Antibody Fv variants against a Comamonadaceae transcriptional regulator

The target is a transcriptional regulator from Comamonadaceae, possibly one domain of it: MEQALNPGLERAIGVAGGITAFARALKLSSHSVVQQWRINRVPAEHCPSIEGMTGVRCEELRPDVNWAVLRGAPVQEGGVAPGCGTSKEVTHG

The starting antibody Fv is: VH: QVQLVQSGAEVRKPGASVKVSCKASGDGFELDMFSWVRQAPGQGLEWMGGIIPIFEAPNYAQAFQGRVTITANESTSTAYMELSSLRSEDTAIYYCARSSGAILKFAYWGAGTLVTVSS VL: DIQMTQSPSTLSASIGDRVTITCRASEGISDYLAWYQQKPGKAPKLLIYKASNLQSGAPSRFSGSGSGTDFTLTISSLQPDDFATYYCQQYYKVPWTFGGGTKLEIK

Structure prediction before any mutation:
């Protein structure tokens, strides 16, 4: 279970230069959080950030999630049409 | 247009170190991978290692572990490779290569830096 | 580490020939395979990425195929500009690795 559970996550950690660097760049409290993802699922809310930093696709990280639906998420009438990862995800530094 | 400008040729004696720079233009420096690939005379391409600057943690090929240091300076958009304990077999052209976006392909290469190690 | 084995190491061919170069990975790499062309004294130039995608600016006579462990680069009708050395490279898993190269020579 330990090494093959999520090949996409392992590739992303490898690209990042290791689990500590990976966790730090994602602003996680410690690499222990990532160790939990290795034996559980990667939280879907972190997948866009992982893709942006490592190039490993959300579809590789969570193949069970319908990313096409998330990319076309509904918008309120008269509101801004948020893409996957634009509204509420804006960071200012 | 994206460009990678490498520092000039170097001559060193065995046992010394050399540091090669690679200045990148264009956006996305901190999120792109900068790799170092060397080629000895008449030989093939050899990936030495790389860094994505935002992670601050390089990857190294096993053959170079312990002798190579790869770094990046975000404020100058410059990647560096330093190779220590040089030997004559380290004589080679050293290329920097930039992987664009999420595809991780080496679409951009520097012109190379010749490092000659001789007594 | 994933080893990349190219064959042949040297290939002699005539202008107009169809040329095929192969690359084999020691374990599955999906389609994370690139092909580069290198001429003497110059940096490598990307031809094919993701096993079969032609890089912008590369001539349409170049094509790539394969997935998993076995990959090919094909030149449909060899031109004088194509005499060079060709390298495959996996970018599936760090450390990234190159094949040993195929030198394509005239005659």
């Amino acid at each position: 279970m330990e090494q093959a559970l999520n090949p996409g996550l392992e590739r992303a950690i490898g690209v990042a230069g290791g689990i500590t660097a990976f966790a730090r760049a994602l602003k996680l409290s410690s690499h222990s959080v990532v160790q939990q993802w290795r034996i559980n699922r990667v939280p879907a809310e972190h997948c866009p950030s992982i893709e942006g930093m490592t190039g490993v696709r959300c579809e590789e990280l969570r193949p069970d999630v319908n990313w096409a639906v998330l990319r076309g998420a509904p918008v309120q009438e008269g509101g801004v049409a948020p893409g996957c990862g634009t509204s509420k995800e804006v960071t200012h530094g | 247009q994206v460009q990678l400008v490498q520092s000039g040729a170097e001559v060193r004696k065995p046992g010394a170190s050399v540091k090669v720079s690679c200045k990148a233009s264009g956006d996305g420096f901190e999120l792109d991978m900068f790799s170092w690939v060397r080629q000895a005379p008449g030989q093939g391409l050899e990936w030495m290692g790389g860094i994505i600057p935002i992670f601050e943690a390089p990857n190294y090929a096993q053959a170079f572990q312990g002798r190579v240091t790869i770094t990046a300076n975000e404020s100058t958009s410059t990647a560096y490779m330093e190779l220590s304990s040089l030997r004559s077999e380290d004589t080679a052209i050293y290329y920097c290569a930039r992987s664009s976006g999420a595809i991780l392909k080496f679409a951009y290469w520097g012109a190379g830096t010749l490092v000659t190690v001789s007594s | 580490d994933i080893q990349m084995t190219q064959s042949p190491s040297t290939l002699s061919a005539s202008i107009g020939d169809r040329v095929t170069i192969t690359c084999r990975a020691s374990e599955g790499i999906s389609d994370y395979l690139a092909w580069y062309q290198q001429k003497p004294g110059k940096a490598p130039k990307l031809l094919i990425y993701k096993a079969s995608n032609l890089q912008s600016g590369a001539p349409s006579r170049f094509s790539g195929s394969g997935s998993g462990t076995d990959f090919t680069l094909t030149i449909s009708s060899l031109q004088p500009d194509d005499f060079a050395t060709y390298y495959c490279q996996q970018y599936y898993k760090v450390p990234w690795t190159f094949g040993g190269g195929t030198k394509l020579e005239i005659k």

Binder residues carry H: for the heavy chain or L: for the light chain, and target residues have no prefix. Numbering is sequential along each chain. Every structure and outcome here is computed, and none comes from an experiment.

The site is mostly helical. In the starting design, H:Phe55 of CDR-H2 rests on a largely nonpolar patch made of Ala16, Ala21, Phe22, Ala25, Met53 and Thr54. Nearby, H:Leu31 leans on Met53, H:Ala57 covers Gly17, and H:Asn59 hydrogen-bonds to the backbone of Gly14 and Val15. From the light chain, L:Val94 also meets Gly14 and Val15, while L:Tyr32 and L:Tyr92 lie against Arg11. Each variant is built on and compared with the working design, the best so far, which is initially the starting Fv.

Variant 1 is H:Leu31→Val + H:Ile52→Tyr. The CDR-H1 leucine sits against Met53, and the CDR-H2 isoleucine only grazes Val15 and Met53. The pair is predicted to bind far more weakly, and no reliable binding pose emerges. A tyrosine ring may be too bulky at position 52, though the two effects cannot be separated.

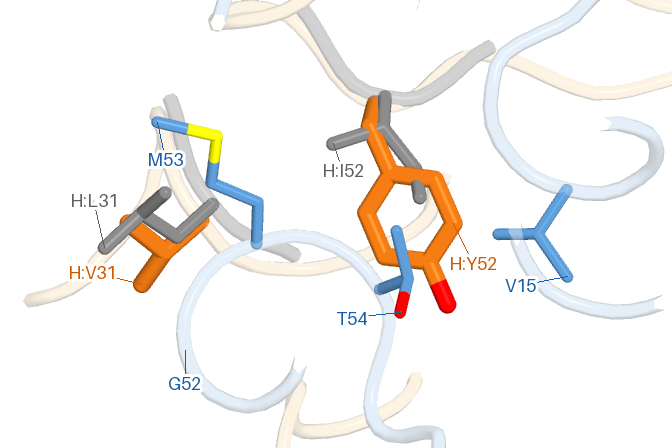
H:Leu31→Val + H:Ile52→Tyr laid onto the earlier pose, with old side chains gray, new ones orange, and target Val15, Gly52, Met53 and Thr54 blue. The close-ups each come from a single predicted structure, whose polar contacts are dashed; the discussion ignores those that don't recur across predictions.

Variant 2, H:Leu31→Asn, puts a polar amide in place of that same leucine on Met53. Predicted binding is about unchanged. The asparagine makes no lasting contact, but the pose shifts and H:Leu104 settles against Val15, which may offset the loss. The edit is not kept.

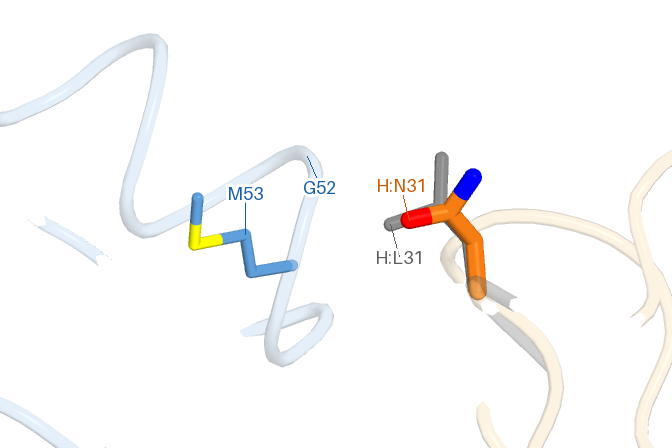
H:Leu31→Asn beside target Gly52 and Met53.

Variant 3 is L:Tyr32→Asp in CDR-L1, where the tyrosine lies against Arg11 and hydrogen-bonds to Glu60. By the score it is roughly level with the working design, which stays. The aspartate only brushes Arg11, but in a shifted pose L:Lys93 comes to rest on that arginine, perhaps standing in for the ring.

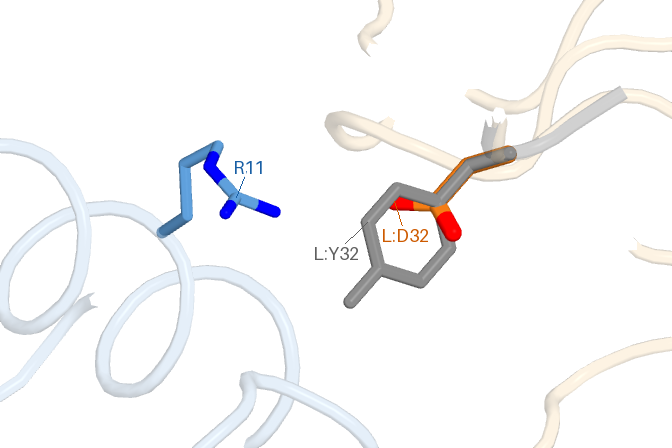
L:Tyr32→Asp near target Arg11, with the old binder laid onto the new pose.

Variant 4 combines H:Met33→Arg + L:Tyr92→Phe. The CDR-H1 methionine just reaches Val15, while the CDR-L3 tyrosine presses on Arg11 and hydrogen-bonds to it through its own backbone. This variant is far inferior by the score and cannot be placed with confidence. A charge beside nonpolar Val15 is a plausible cause, but the missing hydroxyl could also matter.

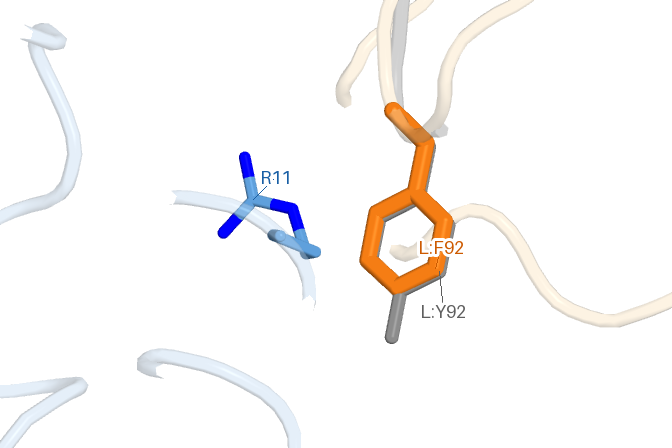
L:Tyr92→Phe near target Arg11, laid onto the earlier pose.

In variant 5, H:Met33→Leu + H:Ala102→Thr, both old residues make only glancing contact, the methionine with Val15 and the CDR-H3 alanine with Gly55. It is predicted to bind much more weakly, with no dependable pose. Such slight contacts do not explain so large a drop.

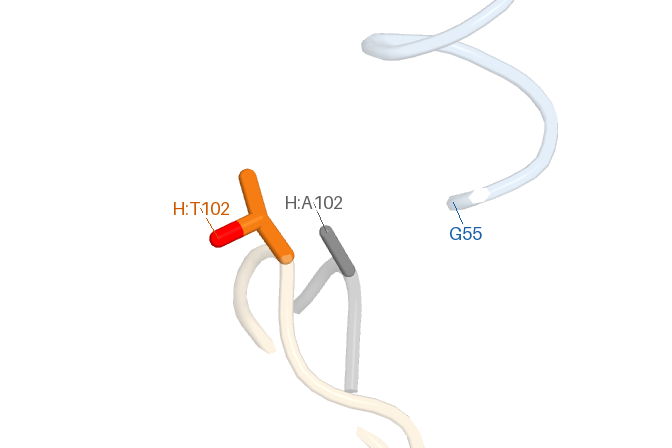
H:Ala102→Thr near target Gly55, laid onto the earlier pose.

Variant 6 is H:Ala102→Leu + L:Val94→Leu. The alanine skims Gly55, and the CDR-L3 valine fits against Gly14 and Val15. The result is far inferior by the score, and its pose is uncertain. Both edits add bulk opposite a glycine, where the target backbone is close, so either might cause crowding.

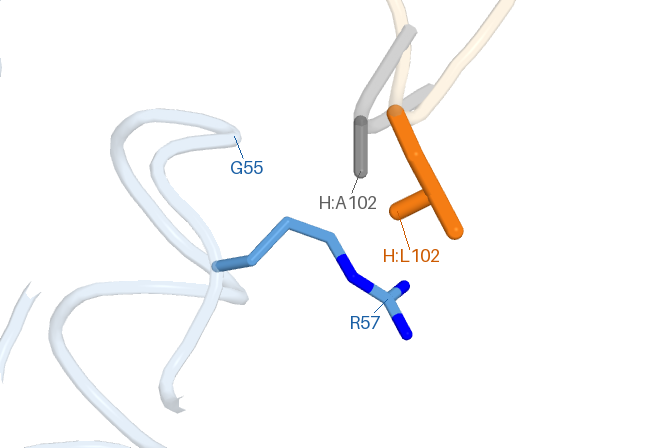
H:Ala102→Leu near target Gly55 and Arg57, laid onto the earlier pose.

Variant 7, L:Tyr92→Ile, changes only the tyrosine that holds Arg11 by packing and a backbone hydrogen bond. The Fv is predicted to bind far more weakly and finds no convincing pose. A branched aliphatic side chain probably cannot replace the flat aromatic face that suits an arginine.

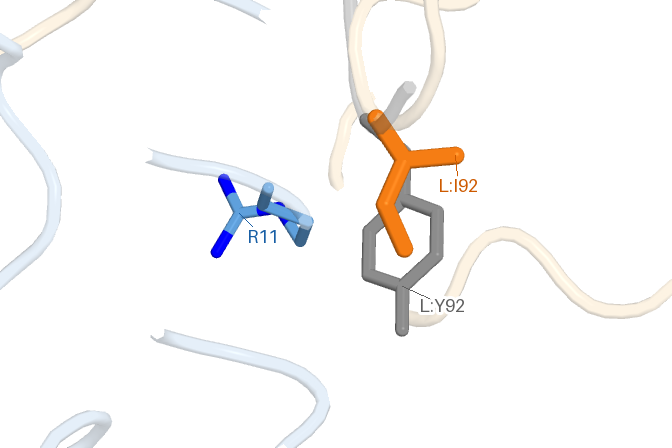
L:Tyr92→Ile near target Arg11, laid onto the earlier pose.

Variant 8, H:Phe55→Tyr, adds a hydroxyl to the ring seated among Ala16, Ala21, Phe22, Ala25, Met53 and Thr54. By the score it is far inferior, so the starting Fv remains the working design. There is no trustworthy pose to inspect, but the patch likely offers the hydroxyl too little room or no hydrogen-bond partner.

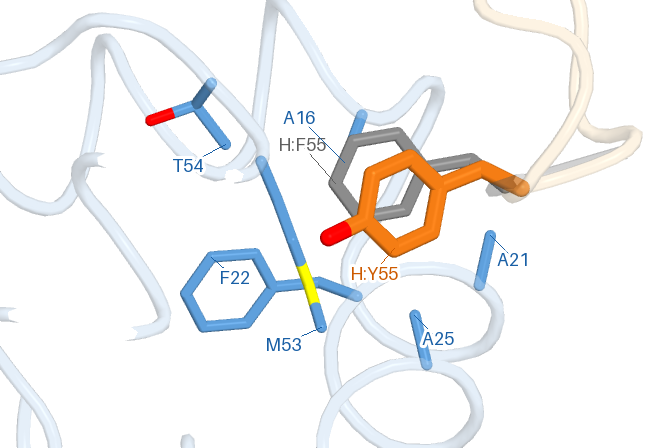
H:Phe55→Tyr laid onto the earlier pose among target Ala16, Ala21, Phe22, Ala25, Met53 and Thr54.

Variant 9 is H:Leu104→Lys in CDR-H3, where the leucine hardly reaches Thr54. It is predicted to bind far more tightly and becomes the working design. The lysine lies along Thr54 and hydrogen-bonds to the Met53 backbone. Elsewhere, L:Asp31 gains a salt bridge with Arg57, and L:Tyr32 gains hydrogen bonds to the backbone of Gly55 and Arg57. Met53 is near the end of a helix, where free carbonyls tend to welcome a positive group, so the lysine may cap the helix and help seat the light chain on the following loop.

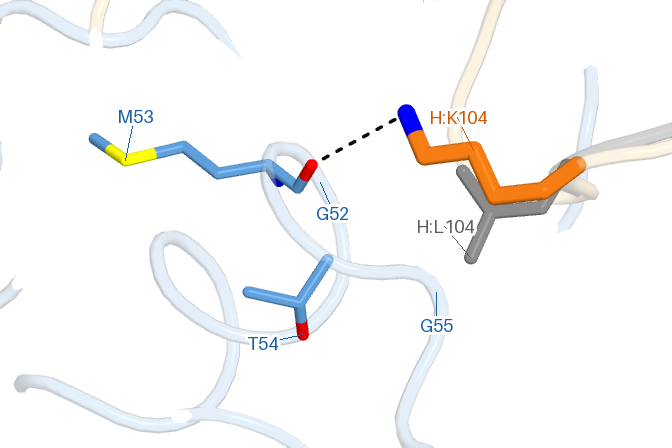
H:Leu104→Lys by target Gly52, Met53, Thr54 and Gly55, with the old binder laid onto the new pose.

Variant 10 is L:Tyr32→His + L:Leu33→Val. The tyrosine now rests on Arg57 and Glu60, hydrogen-bonding to Glu60 and to the backbone of Gly55 and Arg57, while the leucine has no stable target contact. The pair is inferior by the score and is dropped. Histidine merely grazes Gly55, and the L:Asp31 salt bridge disappears. The shorter ring probably cannot sustain a network that had not fully formed when aspartate was tolerated here, although the valine may contribute.

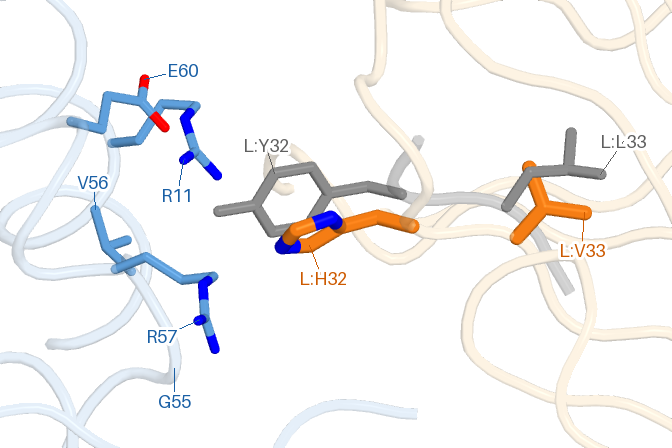
L:Tyr32→His + L:Leu33→Val with target Arg11, Gly55, Val56, Arg57 and Glu60.

Variant 11 pairs H:Glu30→Arg + H:Ala102→Ser. The CDR-H1 glutamate has no persistent partner on the target, and the alanine now sits against Glu51. This Fv is predicted to bind more tightly, and both edits are carried forward. The serine touches Gly52 as well as Glu51, while the arginine makes no lasting contact. A small polar residue may fit this helix end better, but the charge reversal could also help indirectly.

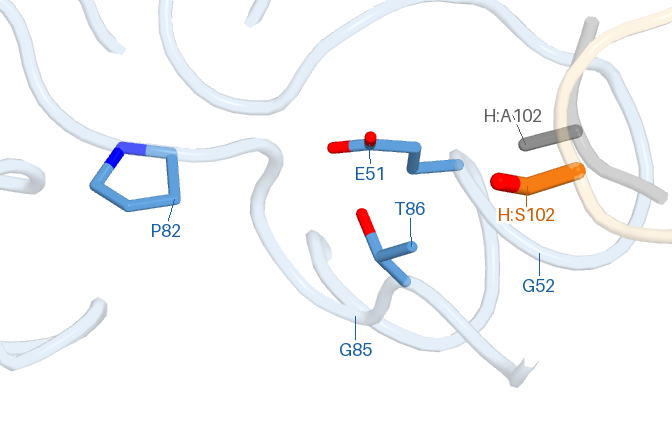
H:Ala102→Ser with target Glu51, Gly52, Pro82, Gly85 and Thr86.

Variant 12, L:Asn53→Ser, alters a CDR-L2 residue with no regular target contact. Predicted binding stays about the same, and the edit is not adopted. The serine is equally uninvolved. A close approach between the positive L:Lys50 and Arg57 goes away, without evident benefit.

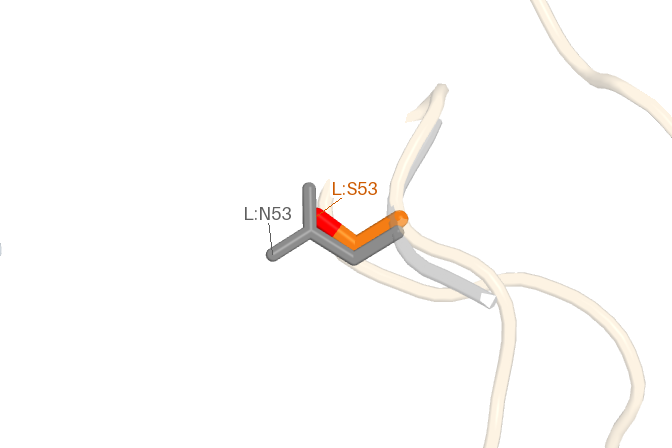
L:Asn53→Ser, with no target residue near enough to draw.

Variant 13 is H:Ile52→Thr + H:Ser102→Ala. The isoleucine brushes Val15 and Met53, and the serine lies against Glu51 and Gly52. It is far inferior by the score and is set aside. The pose moves, leaving the threonine hydrogen-bonded to the Asn66 backbone and the alanine grazing Pro63. H:Phe55 loses Phe22, and H:Asn59 and H:Lys104 lose their bonds to the backbone of Gly14 and Met53, respectively. Those losses probably explain the drop, whichever edit triggers them.

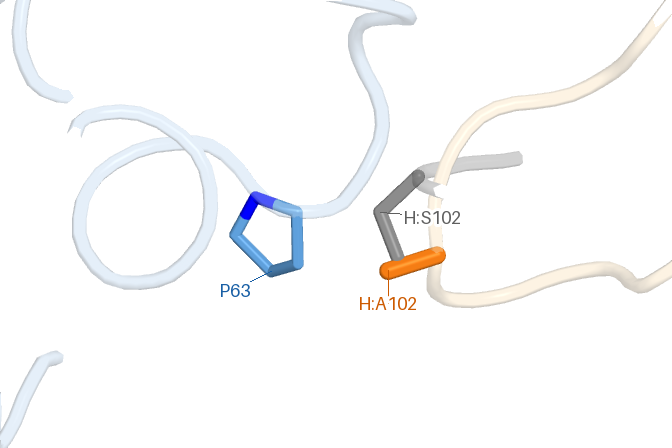
H:Ser102→Ala near target Pro63, with the old binder laid onto the new pose.

Variant 14, H:Lys104→Leu, replaces the lysine that lies along Thr54 and bonds to the Met53 backbone. It is predicted to bind more weakly, so the lysine stays. The leucine rests on Val15 in a shifted pose, H:Ser102 leaves Glu51, and Arg57 loses both its salt bridge with L:Asp31 and its packing with L:Tyr32. This supports the idea that the lysine helps position both chains.

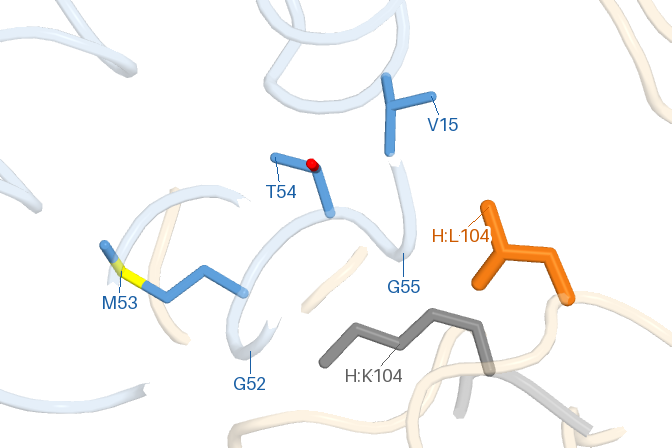
H:Lys104→Leu with target Val15, Gly52, Met53, Thr54 and Gly55.

Variant 15 is H:Lys105→Ser, at a CDR-H3 position with no sustained target contact. It is superior by the score and becomes the working design. The serine has no such contact either, so direct interactions do not explain the gain. A change in loop shape or local charge is possible.

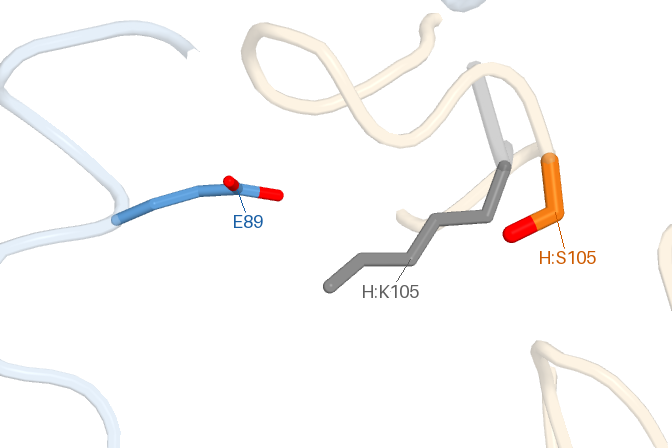
H:Lys105→Ser with target Glu89.

Variant 16 applies H:Lys104→Leu to this new background, where the lysine bonds to the backbone of Gly52 and Met53 and lies against Thr54 and Gly55. The variant is predicted to bind more weakly and is not kept. Leucine only skims Val15 and Thr54, H:Ser102 loses Glu51, and L:Tyr32 loses its bond to the Arg57 backbone. The likely reason is that a hydrocarbon side chain cannot donate hydrogen bonds to the helix end.

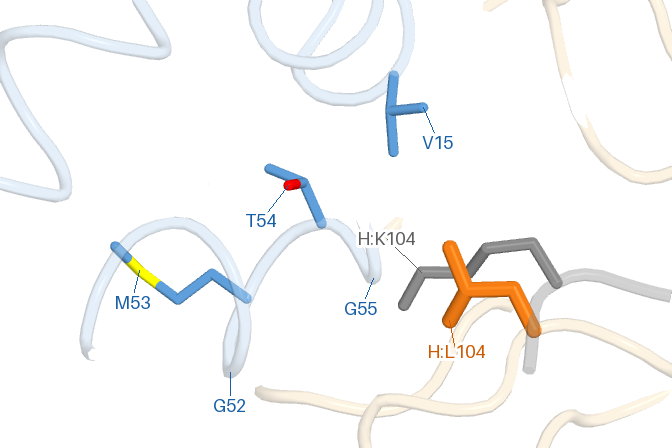
H:Lys104→Leu beside target Val15 and the stretch from Gly52 to Gly55.

The best design overall is variant 15, which carries H:Glu30→Arg + H:Ala102→Ser + H:Leu104→Lys + H:Lys105→Ser. It is predicted to bind far more tightly than the start, with a confidently modelled interface. Its sequence is: VH: QVQLVQSGAEVRKPGASVKVSCKASGDGFRLDMFSWVRQAPGQGLEWMGGIIPIFEAPNYAQAFQGRVTITANESTSTAYMELSSLRSEDTAIYYCARSSGSIKSFAYWGAGTLVTVSS VL: DIQMTQSPSTLSASIGDRVTITCRASEGISDYLAWYQQKPGKAPKLLIYKASNLQSGAPSRFSGSGSGTDFTLTISSLQPDDFATYYCQQYYKVPWTFGGGTKLEIK

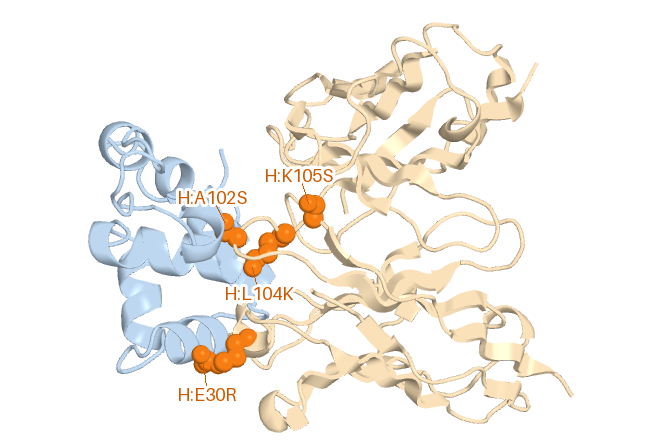
The final complex, with the target pale blue, the binder pale orange, and side chains that differ from the start as orange spheres.

For this target, the predictions favor a nonpolar anchor surrounded by hydrogen bonds to exposed backbone. H:Phe55 supplies the plain aromatic ring for the patch around Phe22 and Met53. A long, positive donor, H:Lys104, suits the backbone of Gly52 and Met53, and is the best-supported edit. On the light chain, they favor L:Tyr92 against Arg11 and, once the lysine is present, L:Tyr32 across Gly55, Arg57 and Glu60, with acidic L:Asp31 paired to Arg57. H:Asn59 bonds to the Gly14 and Val15 backbone and H:Glu56 pairs with Arg24, although these two, like L:Asp31, are never varied. Serine is preferred to lysine at heavy position 105, and is tentatively favored at 102, where it meets Glu51 and Gly52 and hydrogen-bonds to Glu89 in the final model.

The predictions argue against tyrosine at heavy position 55, leucine at heavy position 104 and isoleucine at light position 92. Replacing H:Met33 or H:Ile52, or putting bulkier residues at heavy position 102 or light position 94, also looks risky, though that evidence comes only from paired edits.